# Designing a minibinder for a Phd/YefM family antitoxin

The target is a type II toxin-antitoxin system Phd/YefM family antitoxin from Pseudomonadota.

Target sequence: MRTISFSAARANLKAVMDRVVEDRAPVAIIRQTAEGVVMVSASEWEAIEETLHLLRAPGNAARLTESIAELDSGSASDGQQQ

Starting binder: SKKAEKKAEKVALAALDLMDEAAKKAKSSSSSPPINVIIVVGDGNGKVPLKVRASRGGRSVVVKVSNNDDDDDEEVDKAVDAMKSVLLN

The predicted pose of the binder on its target:
């Protein structure tokens, strides 16, 4: 994901918004010492929301959690670590 | 269309400034909840020109900029106040 400083985004906000839409690629707007803002096109956001919706569905979330647990169990060493 | 774009720019700018202010306050505090701001920019297909999801801790708000040319200042003010309520309070 591309990043841009907070000051650059503020100074060039229209250009940043236009580029995010044109490139269909999200941009992180970051401060030097703080959390940032994510800017994304509507079409990219719809794709992200669809993925998140699948993860929030109870059956899908349970399957993902179960698959992770199986990988952890199968990869556990014979050293019998906790 | 240009008025809707200007509204979207105003709301996006306010979201950046509010995030900046909230991050400064969070840094000066011993502990604060995570802050998330997502700016969704419309692609001009007659859909909403801008949406912003602002969240802090367990509170969140989604603000939308309409595509109509009416009540521009009031709509922007309401969106800013909603984001301010979540991010600064």
């Amino acid at each position: 994901m591309r990043t841009i400083s907070f000051s650059a985004a503020r100074a060039n906000l229209k250009a940043v918004m236009d580029r995010v839409v044109e490139d269909r690629a999200p941009v992180a707007i970051i401060r030097q010492t703080a959390e940032g803002v994510v800017m994304v096109s509507a079409s990219e956001w719809e794709a992200i929301e669809e993925t998140l919706h699948l993860l929030r569905a109870p059956g899908n979330a349970a399957r993902l959690t179960e698959s992770i647990a199986e990988l952890d169990s199968g990869s556990a060493s014979d050293g019998q670590q906790q | 269309s240009k008025k809707a774009e200007k509204k979207a720019e105003k709301v996006a700018l306010a979201a950046l400034d509010l995030m900046d202010e909230a991050a400064k306050k969070a840094k000066s505090s011993s502990s604060s909840p995570p802050i998330n701001v997502i700016i969704v920019v419309g692609d001009g297909n007659g859909k909403v020109p801008l949406k912003v999801r602002a969240s802090r801790g367990g509170r969140s708000v989604v603000v939308k900029v309409s595509n109509n040319d009416d009540d521009d200042d009031e709509e922007v003010d309401k969106a800013v106040d909603a984001m301010k309520s979540v991010l600064l309070n």

Every structure and binding outcome here comes from computation, not experiment.

## Mutant 1: E9S/G42H

Binder Glu9, in the first helix, rests against target Lys14, while loop residue Gly42 grazes target Val21 and Ala42. The pair is predicted to diminish binding, so the starting design remains the current lead. His42 settles against Ala42, but Ser9 only brushes target Leu13, probably being too short to reach Lys14.

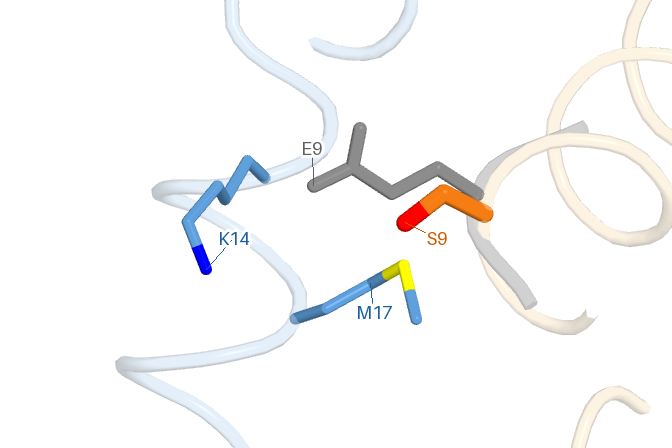
E9S near target Lys14 and Met17, with the old side chain gray, the new one orange and target residues blue. Each close-up shows one of several predicted models, with close polar atoms joined by dashes; the text goes by what most predictions agree on, which may be fewer bonds.

## Mutant 2: I39P/D43L

Ile39, in the binder's first strand, contacts target Val37 and Met39 and makes backbone hydrogen bonds to Val38 and Val40. Loop residue Asp43 skims target Val21 and Ser43. Predicted binding is far weaker, and the binder cannot be placed reliably. Proline lacks a backbone NH, so it probably breaks the strand pairing.

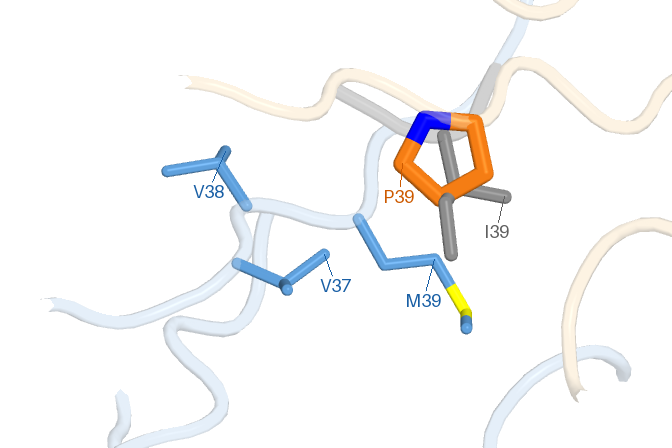
I39P laid onto the earlier pose, beside target Val37, Val38 and Met39.

## Mutant 3: M19F/G46S

Helix residue Met19 lies over target Glu35, Gly36 and Val37, and loop residue Gly46 has no lasting contact. This mutant ranks better and becomes the current lead. Phe19 keeps all three neighbors and adds target Arg31, plausibly because a broad ring covers more of this surface. Ser46 grazes target Ala42, and binder Asp43 now hydrogen-bonds to target Ser43, so either change could be responsible.

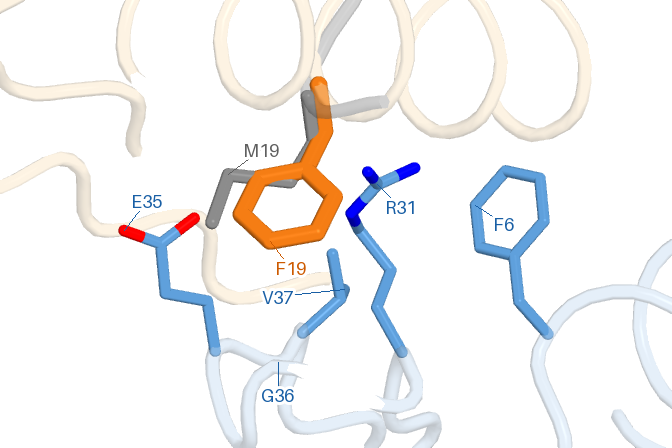
M19F among target Phe6, Arg31, Glu35, Gly36 and Val37.

## Mutant 4: F19I/I39A

Binder Phe19 covers target Arg31 and Glu35 through Val37, while Ile39 meets target Val37 and Met39. Predicted binding is weaker. Ile19 trades the ring's contacts for target Phe6 alone, and Ala39 keeps its backbone bonds but loses Val37, as does binder Leu16. The smaller side chains likely leave this hydrophobic patch underfilled.

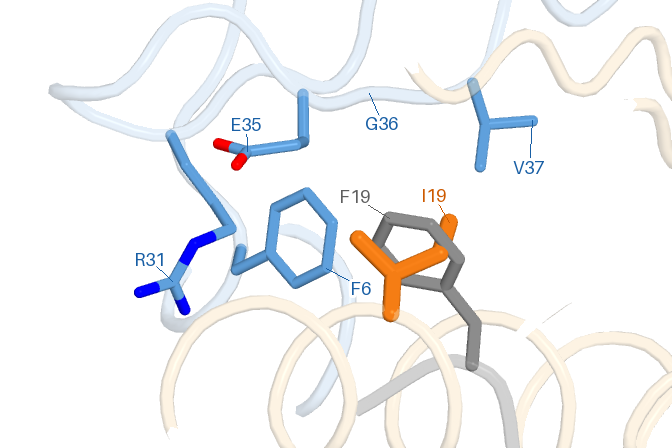
F19I with target Phe6, Arg31 and Glu35 through Val37.

## Mutant 5: E9D/F19I

Both changes fall in the binder's first helix, where Glu9 meets target Lys14 and Phe19 spans Arg31 and Glu35 through Val37. The mutant ranks worse. Asp9 keeps the charge but only brushes target Leu13, Lys14 and Met17, and Ile19 reaches just Phe6 and Val37. Lost reach at either position could account for the drop.

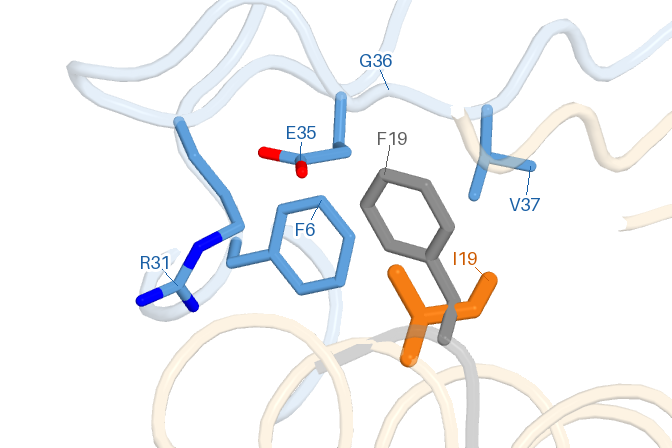
F19I beside target Phe6, Arg31, Glu35, Gly36 and Val37.

## Mutant 6: V37L/G42A

The binder's strand residue Val37 touches the target's Val37 and pairs with the Val38 backbone. Binder Gly42 skims target Val21 and Ala42. Together the changes are predicted to diminish binding. Leu37 adds a backbone bond to target Gly36 and the binder's loop gains contacts with Ser43, but binder Leu16 loses target Ile29. The contacts offer no clear explanation, though leucine generally suits strands less well than valine.

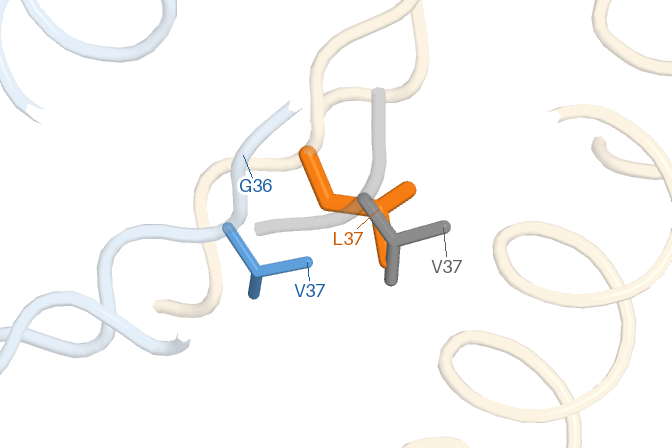
V37L next to target Gly36 and Val37.

## Mutant 7: F19M/V41L

Binder Phe19, which reaches target Arg31, reverts to methionine. Strand residue Val41 nestles among target Met17, Val21 and Met39, with backbone bonds to Val40 and Ala42. Predicted binding is weaker. Leu41 keeps everything and adds target Val20, while Met19 gives up Arg31. That supports a role for the ring, although leucine may also crowd its site.

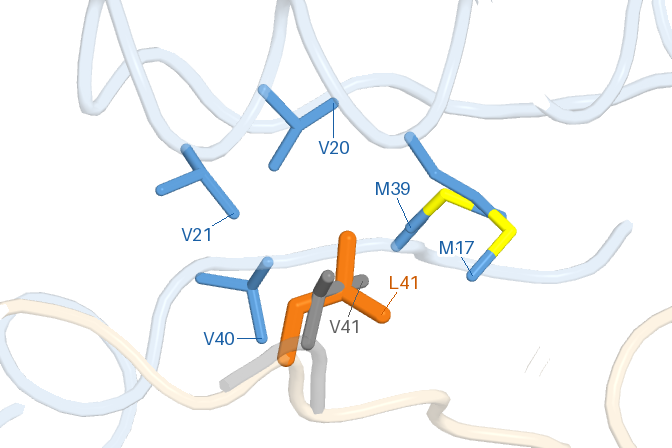
V41L among target Met17, Val20, Val21, Met39 and Val40, with the old binder laid onto the new pose.

## Mutant 8: A12W/D20E

In the binder's helix, Ala12 touches target Met17, and Asp20 contacts Phe6 and forms a salt bridge with Arg31. This mutant ranks worse. Trp12 spreads across target Ala9, Leu13, Val16, Met17 and Met39, and Glu20 adds a bridge to Arg10. However, binder Leu13 loses target Leu13, and binder Lys27 approaches the like-charged Arg31. The added bulk may nudge the helix out of place.

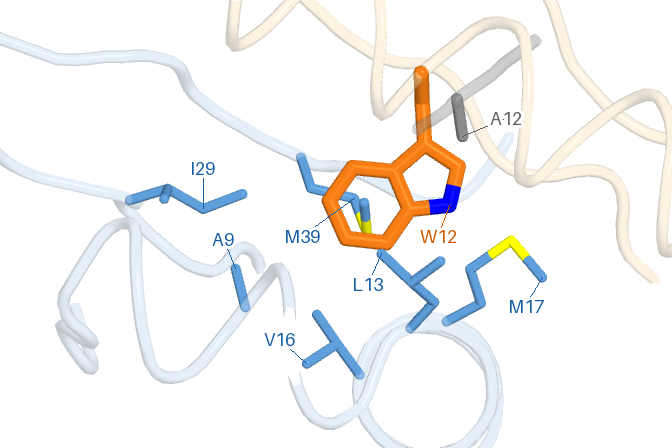
A12W with target Ala9, Leu13, Val16, Met17, Ile29 and Met39.

## Mutant 9: K27A/S60T

Neither Lys27, in the binder's first helix, nor Ser60, in its third strand, has a persistent target contact. Predicted binding is essentially unchanged, and the current lead stays. The replacements also remain clear of the target, which probably explains the indifference.

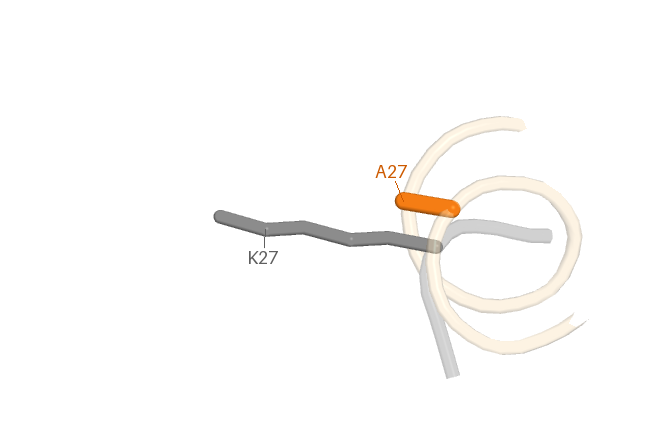
K27A, with no target residue close enough to draw.

## Mutant 10: A12Y/L13W

Binder Ala12 faces target Met17, and its helix neighbor Leu13 leans on target Arg10 and Leu13. The mutant ranks far worse. Both aromatics keep the same partners, and binder Lys51 even gains target Trp45 and Glu49, so the contacts do not explain the fall. Two adjacent rings may simply be too bulky here.

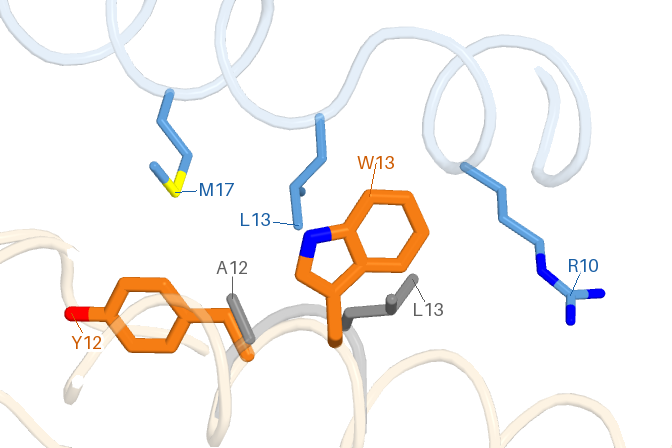
A12Y and L13W facing target Arg10, Leu13 and Met17.

## Mutant 11: L16P/V40A

Mid-helix, binder Leu16 fits against target Phe6, Ile29 and Val37, while strand residue Val40 meets target Ala42 and Trp45. The pair is predicted to diminish binding sharply, and no dependable bound arrangement emerges. Proline probably distorts the helix, and both changes remove hydrophobic surface.

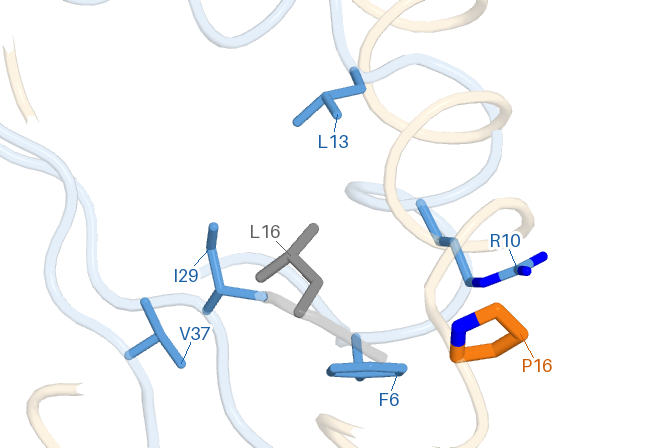
L16P laid onto the earlier pose, near target Phe6, Arg10, Leu13, Ile29 and Val37.

## Mutant 12: K51R/R53I

In the binder's second strand, Lys51 grazes target Trp45 and Arg53 has no regular partner. The changes are predicted to boost binding, and this mutant becomes the current lead. Arg51 forms a salt bridge with target Glu49, while Ile53 rests against Trp45, likely giving that ring a welcome nonpolar neighbor. In the binder's helix, Phe19 gains target Phe6, Asp20 gains Arg10 and Ala23 gains Glu35.

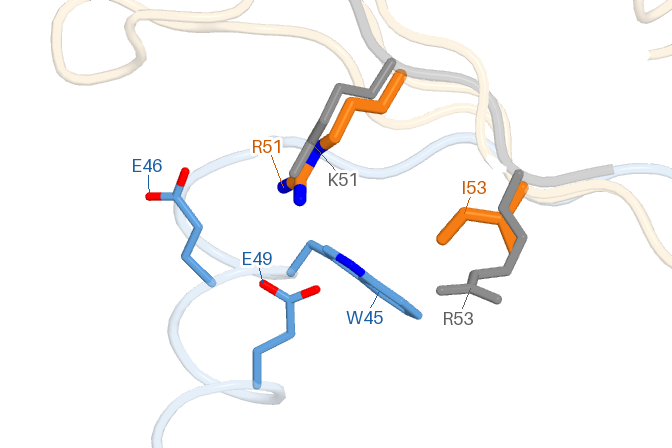
K51R and R53I near target Trp45, Glu46 and Glu49.

## Mutant 13: D17E/F19E

Binder Asp17 forms a salt bridge with target Arg10, and Phe19 now covers Phe6, Arg31 and Glu35 through Val37. Predicted binding is weaker. Glu17 preserves its bridge and Glu19 makes one with Arg31, but position 19 loses Phe6 and Glu35, and binder Ala23 loses Arg31 and Glu35. A charge pair seems a poor substitute for the ring's coverage.

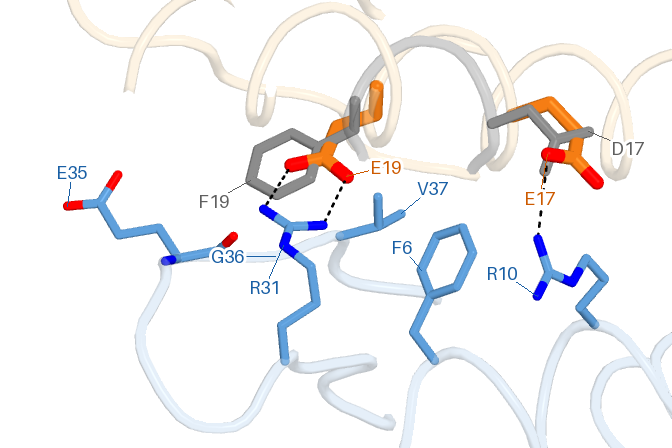
D17E and F19E with target Phe6, Arg10, Arg31 and Glu35 through Val37.

## Mutant 14: E9Q/R51E

Binder Glu9 lies against target Lys14, and Arg51 pairs with target Glu49. The mutant ranks about the same, leaving the current lead in place. Gln9 shifts to target Met17, and Glu51 has no lasting contact. Unless the changes offset each other, neither original charge is essential, hinting that Ile53 matters more than Arg51 in mutant 12.

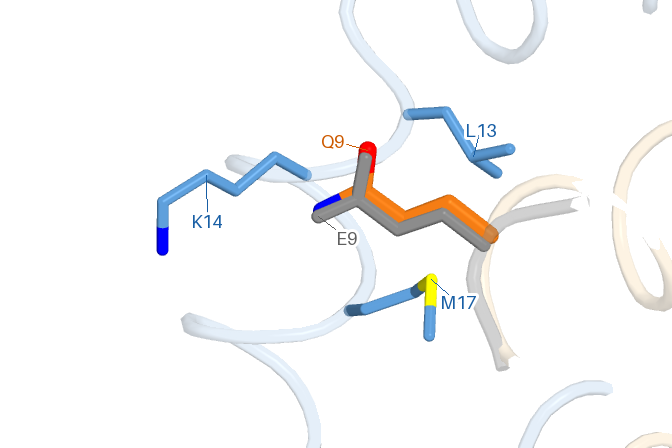
E9Q near target Leu13, Lys14 and Met17.

## Mutant 15: E9D/L50F

Binder Glu9 contacts target Lys14, while second-strand Leu50 skims target Met17. This pair ranks worse. Asp9 makes only glancing contacts, and Phe50 still just brushes Met17. Binder Ser46 gains a hydrogen bond to target Glu46, but the Asp20 bridge to target Arg10 and the Arg51 bridge to Glu49 disappear. Every mutant that shortens position 9 ranks lower, suggesting that length matters there, though each carries a second change.

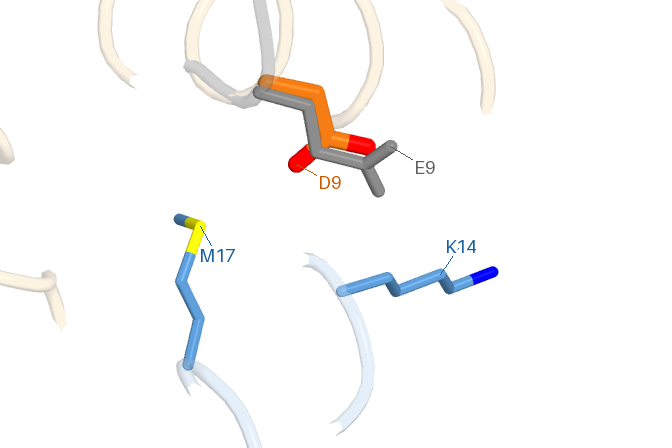
E9D beside target Lys14 and Met17.

## Mutant 16: L16P/A23G

Along the binder's helix, Leu16 meets target Phe6, Ile29 and Val37, and Ala23 touches Arg31 and Glu35. Predicted binding is far weaker, with no trustworthy placement on the target. Proline and glycine both destabilize helices, and the resemblance to mutant 11 points to Pro16 as the likelier cause.

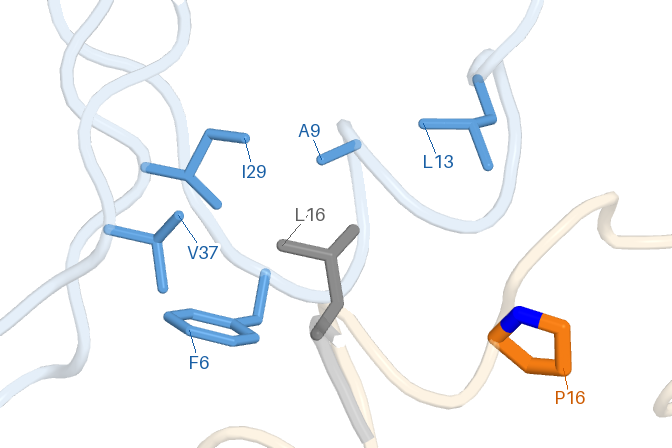
L16P laid onto the earlier pose, among target Phe6, Ala9, Leu13, Ile29 and Val37.

## Mutant 17: E5H/K24M

Binder helix residues Glu5 and Lys24 lightly graze target Lys14 and Arg31, respectively. Predicted binding holds about level, and the current lead stays. His5 has no consistent contact and Met24 still just brushes Arg31, so both positions appear peripheral.

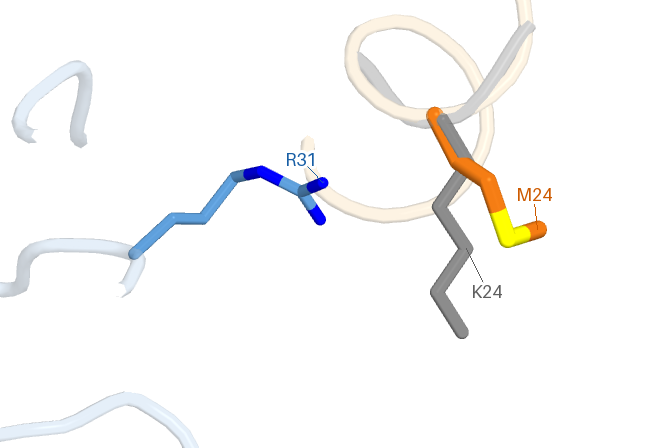
K24M near target Arg31.

## What this target wants

The best design is mutant 12, which carries M19F/G46S/K51R/R53I. It ranks far better than the start, and its interface is predicted with confidence.

Final binder: SKKAEKKAEKVALAALDLFDEAAKKAKSSSSSPPINVIIVVGDGNSKVPLRVIASRGGRSVVVKVSNNDDDDDEEVDKAVDAMKSVLLN

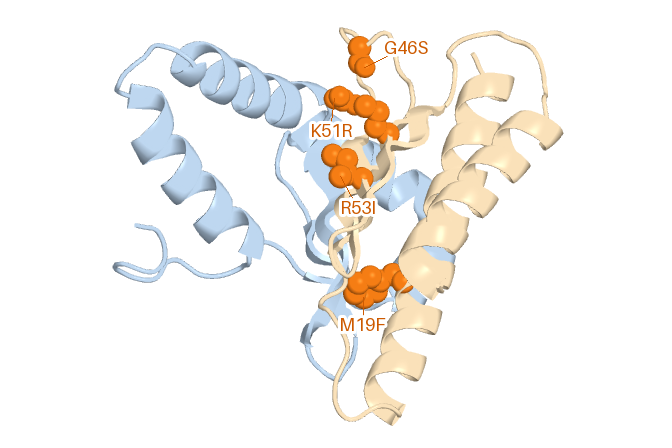
The final complex, with the target pale blue, the binder pale orange and side chains that differ from the start as orange spheres.

Because changes come in pairs, each position's role is an inference. The predictions favor a binder strand at positions 37 to 41 that pairs with the target's backbone at Val38, Val40 and Ala42. Valine and isoleucine suit it, meeting target Met17, Val21, Val37 and Met39 on one face and Trp45 on the other. Binder Ile53 adds nonpolar cover for Trp45, and Asp43 hydrogen-bonds to target Ser43.

On the binder's helix, the predictions favor leucine at 16 and phenylalanine at 19 over the patch around target Phe6 and Val37, with aspartates at 17 and 20 for target Arg10 and Arg31. Position 12 appears best kept small, 13 aliphatic, and 9 as long as glutamate or glutamine. Binder positions 5, 24, 27 and 60, and perhaps 51, look tolerant.

The predictions disfavor proline in the helix or the paired strand, large aromatics at 12 and 13, and giving up the ring at 19, even for a salt bridge.